# Design review: a minibinder against a carboxymuconolactone decarboxylase-like protein

The target was a bacterial carboxymuconolactone decarboxylase-like domain-containing protein.

Target sequence: MRMNYQAAAPDVMTAMIGLETYLARQSRREDGVDKPLMELVKIRVSQINGCAYCLDMHTKDARALGETEQRIYALSAWRETPFFTDRERAALTWAEANTLLPQGVSQQLFEEVREYFSEAQLANLTLAIATINAWNRFGVSFAPVPGSYQPG

Starting binder sequence: GEKEIKNIIYKIAKGNAKQIADAGDPDAEQDLLDVREIFKKYSIHGQNPKYVNLFYSLLKKFYEEERKAQQ

Folding the sequences together gives this model.
């Protein structure tokens, strides 16, 4: 570990946990973005950003929610597989565009994604993408050691 | 040392308890459980059951204090 950011600035954890608490609350709503989809998105974003700590954590969480190994193994090449639903593919495209943000987010992409997500769902999905991107910065910048996390 | 760890846990618990109380969610008990699980996941101390138990104890205590202060 390069630096213990949680000791240096504990209020960072308060802010970040607040975002996660909201995302958990909205996932319990019938019209919310569900946890399995959010975990899939978190894995993909963590692959793009190279966050080993987040990859270890979220692949374990996804497996605990019933995700298959084969879908996780193929996720970095998801476009070339038939393993993901159209709704999942829309979320993954949105996640990639919002992670590789300097390339922009087109009106056409927005219109395509809106076919699968209400305005509220898309706002919440975008928050989930932003939140995992923030966690990835801590994981890459301060290099906590992955592997010890075990779900439930 | 251990005093420093407990102080970090204290601050995180207090901040999150206030946030839950301020949110006014009717299902605050589920919010408290969610925060415990998020702490287990994202805190570097979250894999030590002693520190998770301490965190959750403090979280509940501070939530009740904050809720009463808002009445």
């Amino acid at each position: 570990m390069r630096m213990n950011y949680q000791a240096a600035a504990p209020d960072v954890m308060t802010a970040m946990i607040g975002l996660e608490t909201y995302l958990a609350r909205q996932s319990r709503r019938e019209d919310g973005v569900d946890k399995p989809l959010m975990e899939l998105v978190k894995i993909r974003v963590s692959q793009i950003n190279g966050c080993a700590y987040c990859l270890d954590m979220h692949t374990k969480d996804a497996r605990a929610l019933g995700e298959t190994e084969q879908r996780i193994y193929a996720l970095s090449a998801w476009r070339e597989t038939p393993f993901f639903t159209d709704r999942e593919r829309a979320a993954l495209t949105w996640a990639e565009a919002n992670t590789l943000l300097p390339q922009g987010v087109s009106q056409q992409l927005f219109e395509e994604v809106r076919e699968y997500f209400s305005e509220a769902q898309l706002a919440n999905l975008t928050l989930a993408i932003a939140t995992i991107n923030a966690w990835n910065r801590f994981g890459v910048s301060f290099a906590p050691v992955p592997g010890s996390y075990q779900p439930g | 040392g251990e005093k420093e760890i407990k102080n970090i846990i204290y601050k995180i618990a207090k901040g999150n308890a206030k946030q839950i109380a301020d949110a006014g969610d009717p299902d605050a008990e589920q919010d408290l459980l969610d925060v415990r699980e998020i702490f287990k996941k994202y805190s570097i101390h979250g894999q030590n059951p002693k520190y998770v138990n301490l965190f959750y104890s403090l979280l509940k205590k501070f939530y009740e204090e904050e809720r009463k202060a808002q009445q």

All structures and binding effects described here came from a structure prediction model, and none from experiment.

## Trial 1

The starting binder received three replacements: Q to Y at position 30, K to D at 40 and Q to E at 47. Q30 had rested against target R28 and K40 had grazed target Y149, while Q47 had touched target S148 and Y149 and hydrogen-bonded to the Q150 backbone.

With these replacements, the binder was predicted to grip the target worse, so the start remained the current lead. Y30 only brushed target R28, D40 made no lasting contact, and E47 held just a hydrogen bond to target S148. The thinner packing may have been responsible.

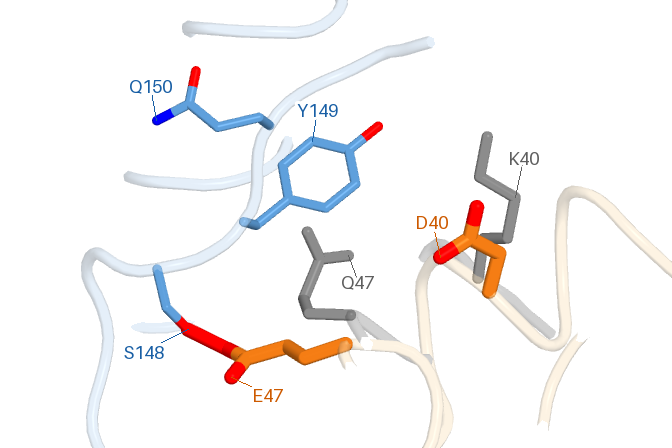
Q to E at 47 and K to D at 40, with old side chains gray, new ones orange, and target S148, Y149 and Q150 blue. Only one of the repeated predictions is pictured each time, with dashes for its possible hydrogen bonds; the discussion ignores those that don't recur across predictions.

## Trial 2

K to L at position 11 accompanied D to P at 31. K11 had lain against target P10, and D31 had formed salt bridges with target R25 and R28.

Given this pair, the model expected diminished binding. L11 still met target P10, but P31 lost both bridges. Proline may also have distorted the binder's second helix.

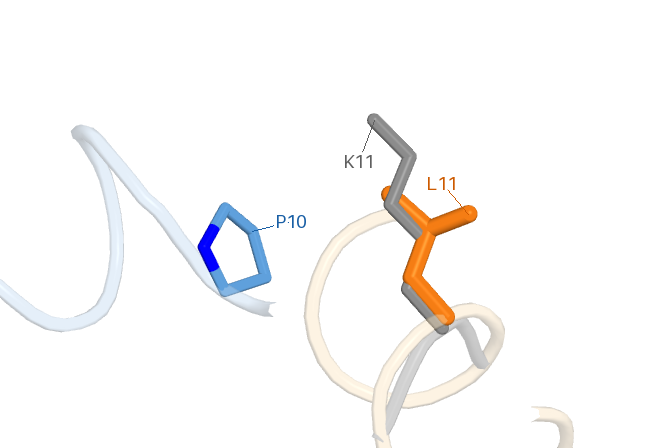
K to L at 11, beside target P10.

## Trial 3

The replacements were I to V at position 12, V to Q at 35 and S to Q at 43. I12 had touched target M13, V35 target I17 and T21, and S43, faintly, target Q6 and M13.

For this set, predicted binding was steady. V12 reached target P10 and M13, while Q35 and Q43 added hydrogen bonds to target T21 and Q6, respectively. These bonds perhaps only repaid the cost of displacing water.

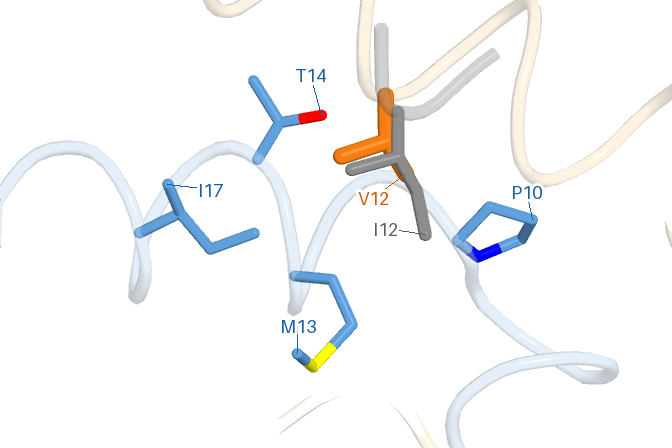
I to V at 12, with target P10, M13, T14 and I17.

## Trial 4

D to Q at position 31 removed the charge paired with target R25 and R28, and Q to H at 47 altered the contact with target S148 through Q150.

With both, the modelled grip was about the same. Q31 lay against target T21, while H47 touched target Y53 and hydrogen-bonded to S148 and the Y149 backbone, possibly offsetting the lost salt bridges.

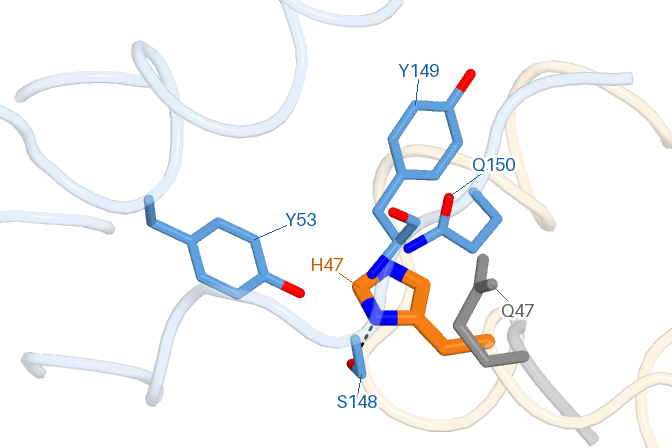
Q to H at 47, with target Y53, S148, Y149 and Q150.

## Trial 5

This trial combined D to N at position 27, Q to K at 30 and D to L at 34. All three had met target R28: D27 faintly, Q30 by packing, and D34 through a salt bridge.

Given these replacements, expected binding was diminished. L34 settled against target T21 and A24, but of the three only K30 even grazed R28. A more positive surface probably suited that arginine poorly.

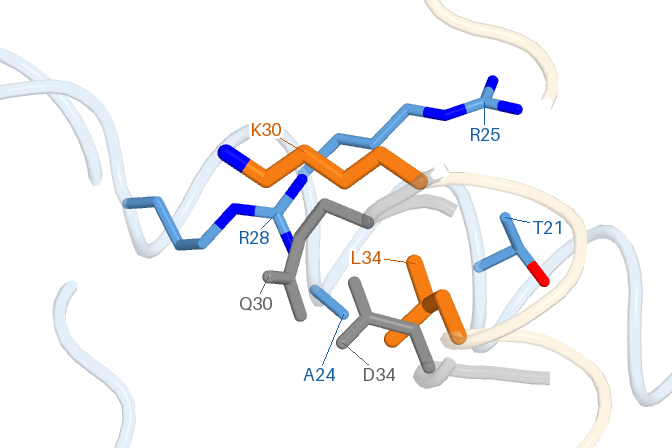
D to L at 34 and Q to K at 30, with target T21, A24, R25 and R28.

## Trial 6

D to E at position 31 lengthened the acid that bridged target R25 and R28.

For this replacement, computed binding held steady. E31 kept both bridges, suggesting that either acid fitted. Binder D25 lost its own bridge to target R28 without evident cost.

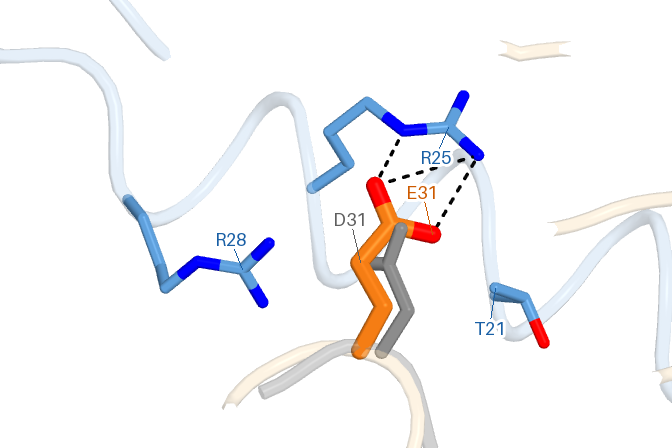
D to E at 31, with target T21, R25 and R28.

## Trial 7

I to V at position 8 came with D to H at 34. I8 had covered target A7 and P10, and D34 had touched target A24 and paired with R28.

With this pair, the predicted grip was worse. V8 no longer reached target P10, and H34 traded the salt bridge for a hydrogen bond to the target's E20 backbone. Either loss could have mattered.

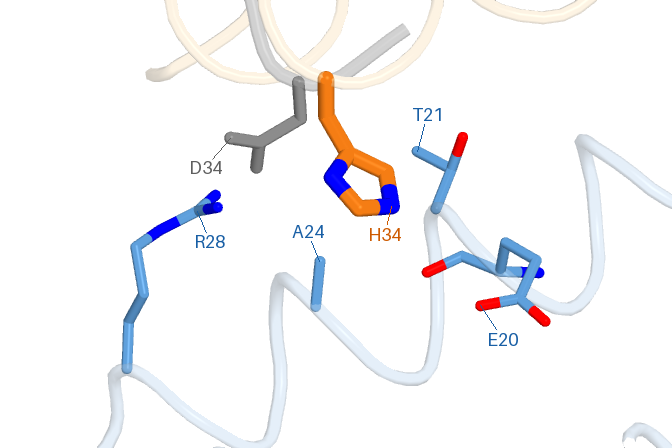
D to H at 34, with target E20, T21, A24 and R28.

## Trial 8

The replacements were K to W at position 41 and Q to K at 47. K41 had lain along target M57 and Y149 and bridged to D61; Q47 had held target S148 through Q150.

Given both, the model expected weaker binding. W41 kept the packing and hydrogen-bonded to target Y149, while K47 merely skimmed target S148. The missing salt bridge and loop contacts were both plausible causes.

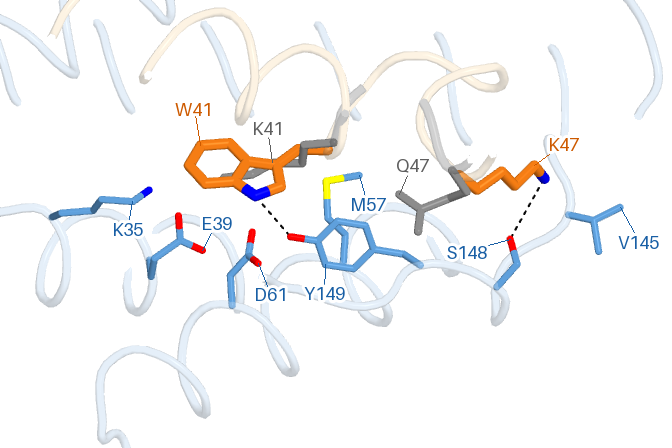
K to W at 41 and Q to K at 47, with target residues including M57, D61, S148 and Y149.

## Trial 9

K to I at position 11 changed a first-helix residue resting on target P10.

For this replacement, predicted binding was far higher, and the variant became the current lead. Binder I11 and I12 now both met target P10, and binder N16 hydrogen-bonded to the target's T14 backbone. A branched hydrocarbon probably covered the nonpolar proline ring better than a flexible, charged lysine.

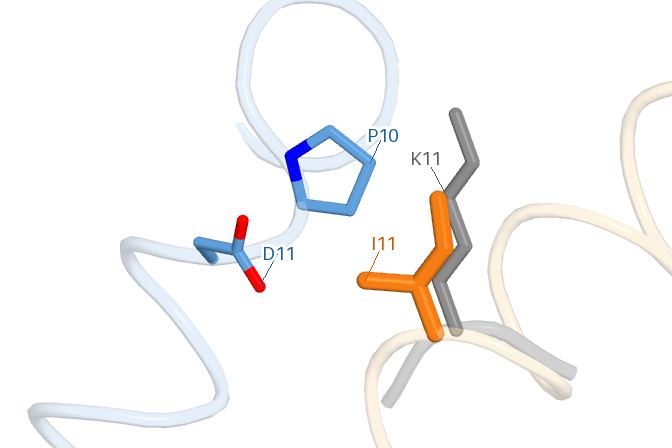
K to I at 11, with target P10 and D11.

## Trial 10

S to N at position 43 enlarged a loop residue that had brushed target Q6 and M13.

With asparagine, the binder was predicted to grip worse than the current lead. N43 gained a hydrogen bond to target Q6, so the contacts did not explain the decline.

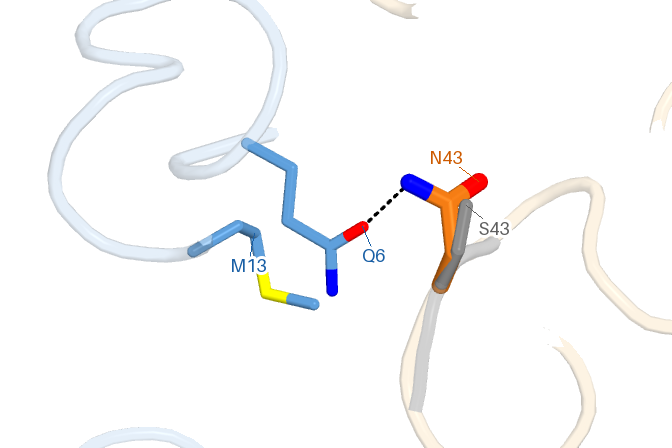
S to N at 43, with target Q6 and M13.

## Trial 11

N to L at position 16 replaced a side chain that had touched target T14 and I17 and hydrogen-bonded to the T14 backbone.

Given leucine, expected binding was essentially unaltered. L16 preserved the packing, and binder Q19 took over the hydrogen bond, which may have compensated.

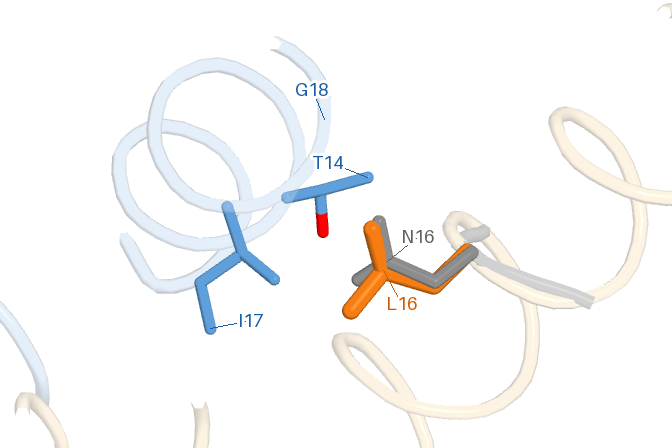
N to L at 16, with target T14, I17 and G18.

## Trial 12

V to N at position 35 accompanied Y to M at 42. V35 had contacted target I17 and T21, and Y42 had nestled among target E20, M57 and W135.

For this pair, modelled binding was lower. N35 exchanged its packing for a hydrogen bond to target T21. M42 kept the backbone bond to target Q6 but lost E20, perhaps filling the pocket less well than a ring.

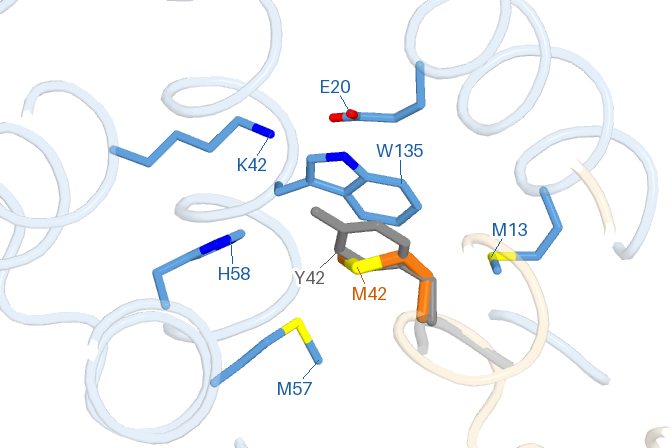
Y to M at 42, with target residues including E20, M57, H58 and W135.

## Trial 13

N to S at position 16 shortened the residue facing target T14 and I17, and V to I at 35 enlarged the one against target I17 and T21.

With both, the predicted grip was about the same. I35 kept those neighbours, while S16 nearly lost contact. Binder Q19 again bonded to the target's T14 backbone, possibly covering the loss.

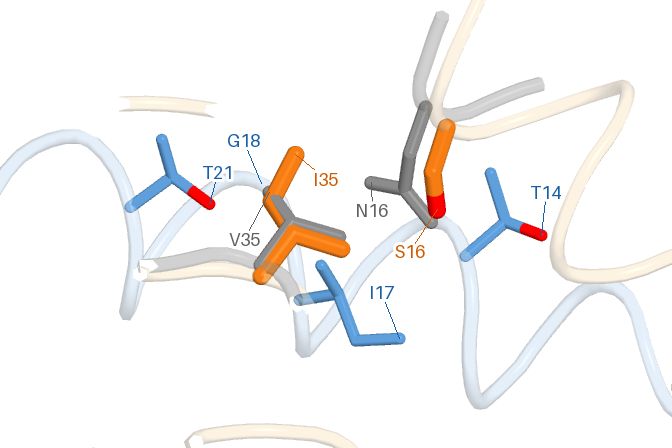
N to S at 16 and V to I at 35, with target T14, I17, G18 and T21.

## Trial 14

N to S at position 16 returned with Q to Y at 19 and K to H at 40. N16 had engaged target T14 and I17, whereas Q19 had only skimmed target T14 and G18, and K40 target G152.

Given all three, the model expected diminished binding. S16 drew away, although Y19 and H40 gained packing and hydrogen bonds to the target backbone at G18 and Q150, respectively. The contacts offered no clear explanation.

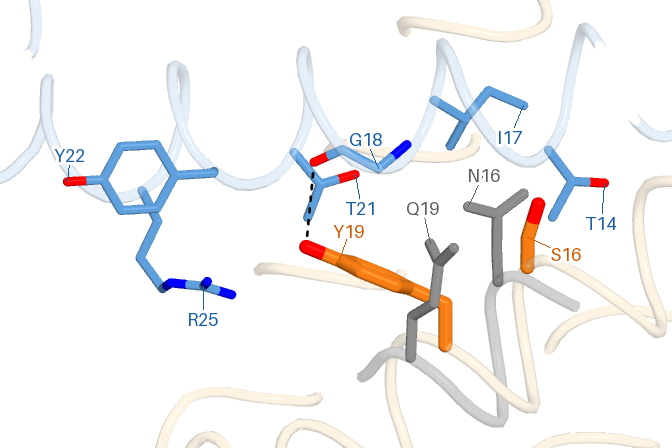
N to S at 16 and Q to Y at 19, with target residues including T14, I17, G18 and T21.

## Trial 15

K to R at position 40 came with I to W at 44. K40 had grazed target G152, and I44 had met only target Q6, through packing and a backbone hydrogen bond.

For this pair, predicted binding was higher, and both joined I11 in the current lead. R40 hydrogen-bonded to the target's Q150 backbone. W44 spread across target M1, Y5, Q6, Y53 and P144 and hydrogen-bonded to N4. The ring plausibly filled space that isoleucine had left open, though neither replacement was tested alone.

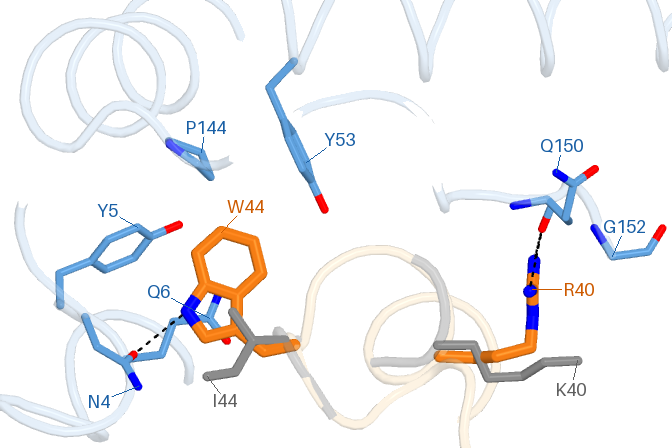
I to W at 44 and K to R at 40, with target residues including N4, Y5, Q6, Y53, P144 and Q150.

## Trial 16

K to H at position 41 replaced a lysine that now bridged target E39 and D61, despite lying near target K42.

With histidine, the modelled grip was worse. H41 hydrogen-bonded to target D61 and Y149 but formed no salt bridge, and binder R40 released target Q150. As with tryptophan, a ring seemed a poor substitute for a long, positive side chain.

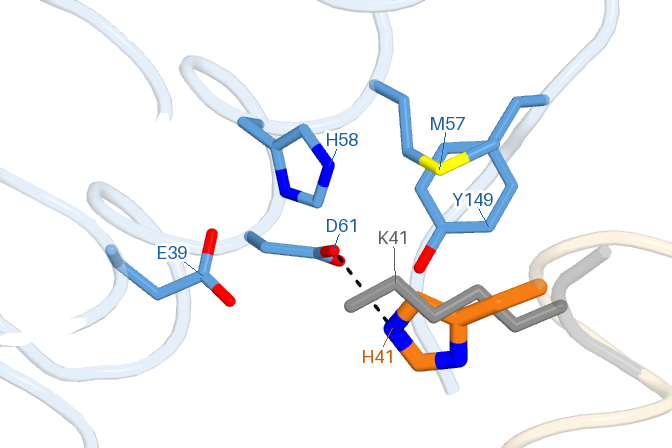
K to H at 41, with target E39, M57, H58, D61 and Y149.

## Trial 17

The replacements were W to F at position 44 and H to Y at 45. W44 had covered the target's N-terminal residues, Y53 and P144; H45 had lacked a stable partner.

Given these, expected binding was about unaltered. F44 covered the same patch and Y45 supplied a hydrogen bond to target N4, suggesting that a smaller ring could suffice.

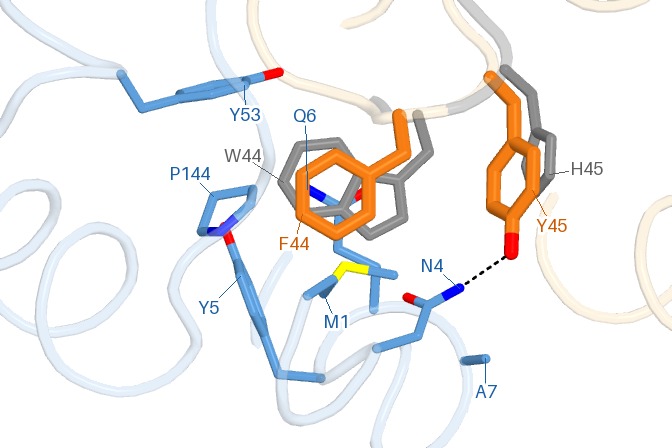
W to F at 44 and H to Y at 45, with target residues including M1, N4, Y53 and P144.

## Trial 18

This trial combined N to L at position 16, V to T at 35 and W to F at 44. N16 had contacted target T14 and I17, V35 target I17 and T21, and W44 the patch around target Y53.

For this combination, computed binding was higher, making it the current lead. L16 and F44 maintained the packing, T35 hydrogen-bonded to target T21, and binder F39 reached target I17. L16 and F44 had each appeared in neutral variants, so T35 or the combination may have made the difference.

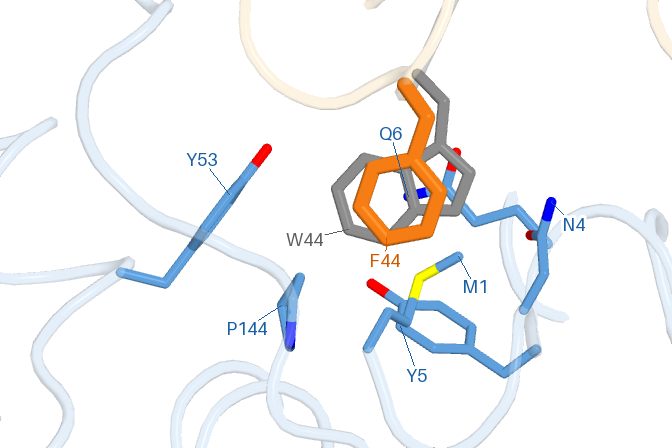
W to F at 44, with target M1, N4, Y5, Q6, Y53 and P144.

## Trial 19

F to Y at position 44 added a hydroxyl to the ring lying against target M1, N4, Y5, Q6, Y53 and P144.

With tyrosine, the predicted grip was about the same, and F44 stayed. Y44 lost target Y5 and made no new hydrogen bond, so the hydroxyl appeared to add little.

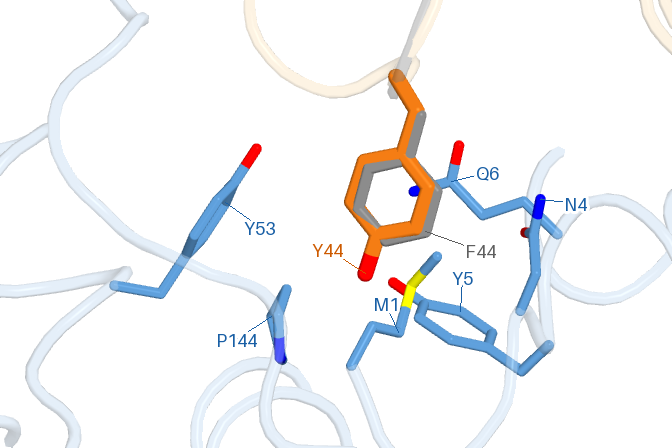
F to Y at 44, with target M1, N4, Y5, Q6, Y53 and P144.

## The best design and what the predictions favored

The trial 18 variant ranked best, with predicted binding far better than the start and a confidently modelled interface. It carried K to I at position 11, N to L at 16, V to T at 35, K to R at 40 and I to F at 44.

Final binder sequence: GEKEIKNIIYIIAKGLAKQIADAGDPDAEQDLLDTREIFRKYSFHGQNPKYVNLFYSLLKKFYEEERKAQQ

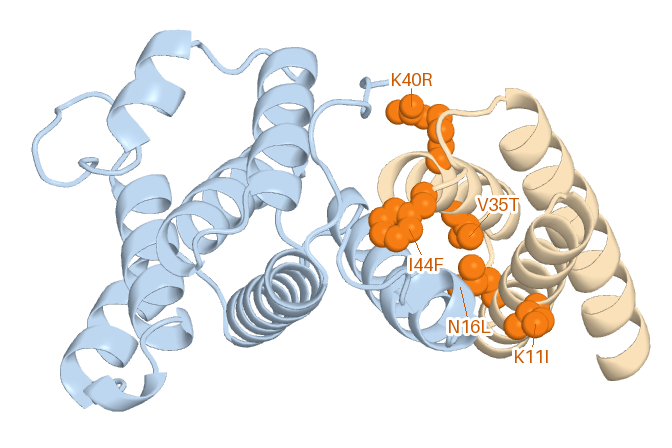
The final complex, with the target pale blue, the binder pale orange and side chains differing from the start as orange spheres.

On the binder's first helix, the predictions favored nonpolar residues at 8, 11 and 12 around target P10, with I11 giving the only gain traced to a single replacement. They also favored an aromatic ring at 44 against the target's N-terminus, Y53 and P144, together with R40 reaching target Q150. Positions 16 and 35 were more tolerant, with leucine and threonine in the best combination.

Elsewhere, the predictions favored keeping K41 for target E39 and D61, and avoiding histidine at 41 and asparagine at 43. Evidence from combined replacements was less certain, but supported an acid at 34 for target R28, Y42 against target E20, M57 and W135, an uncharged glutamine or histidine at 47, and no proline at 31.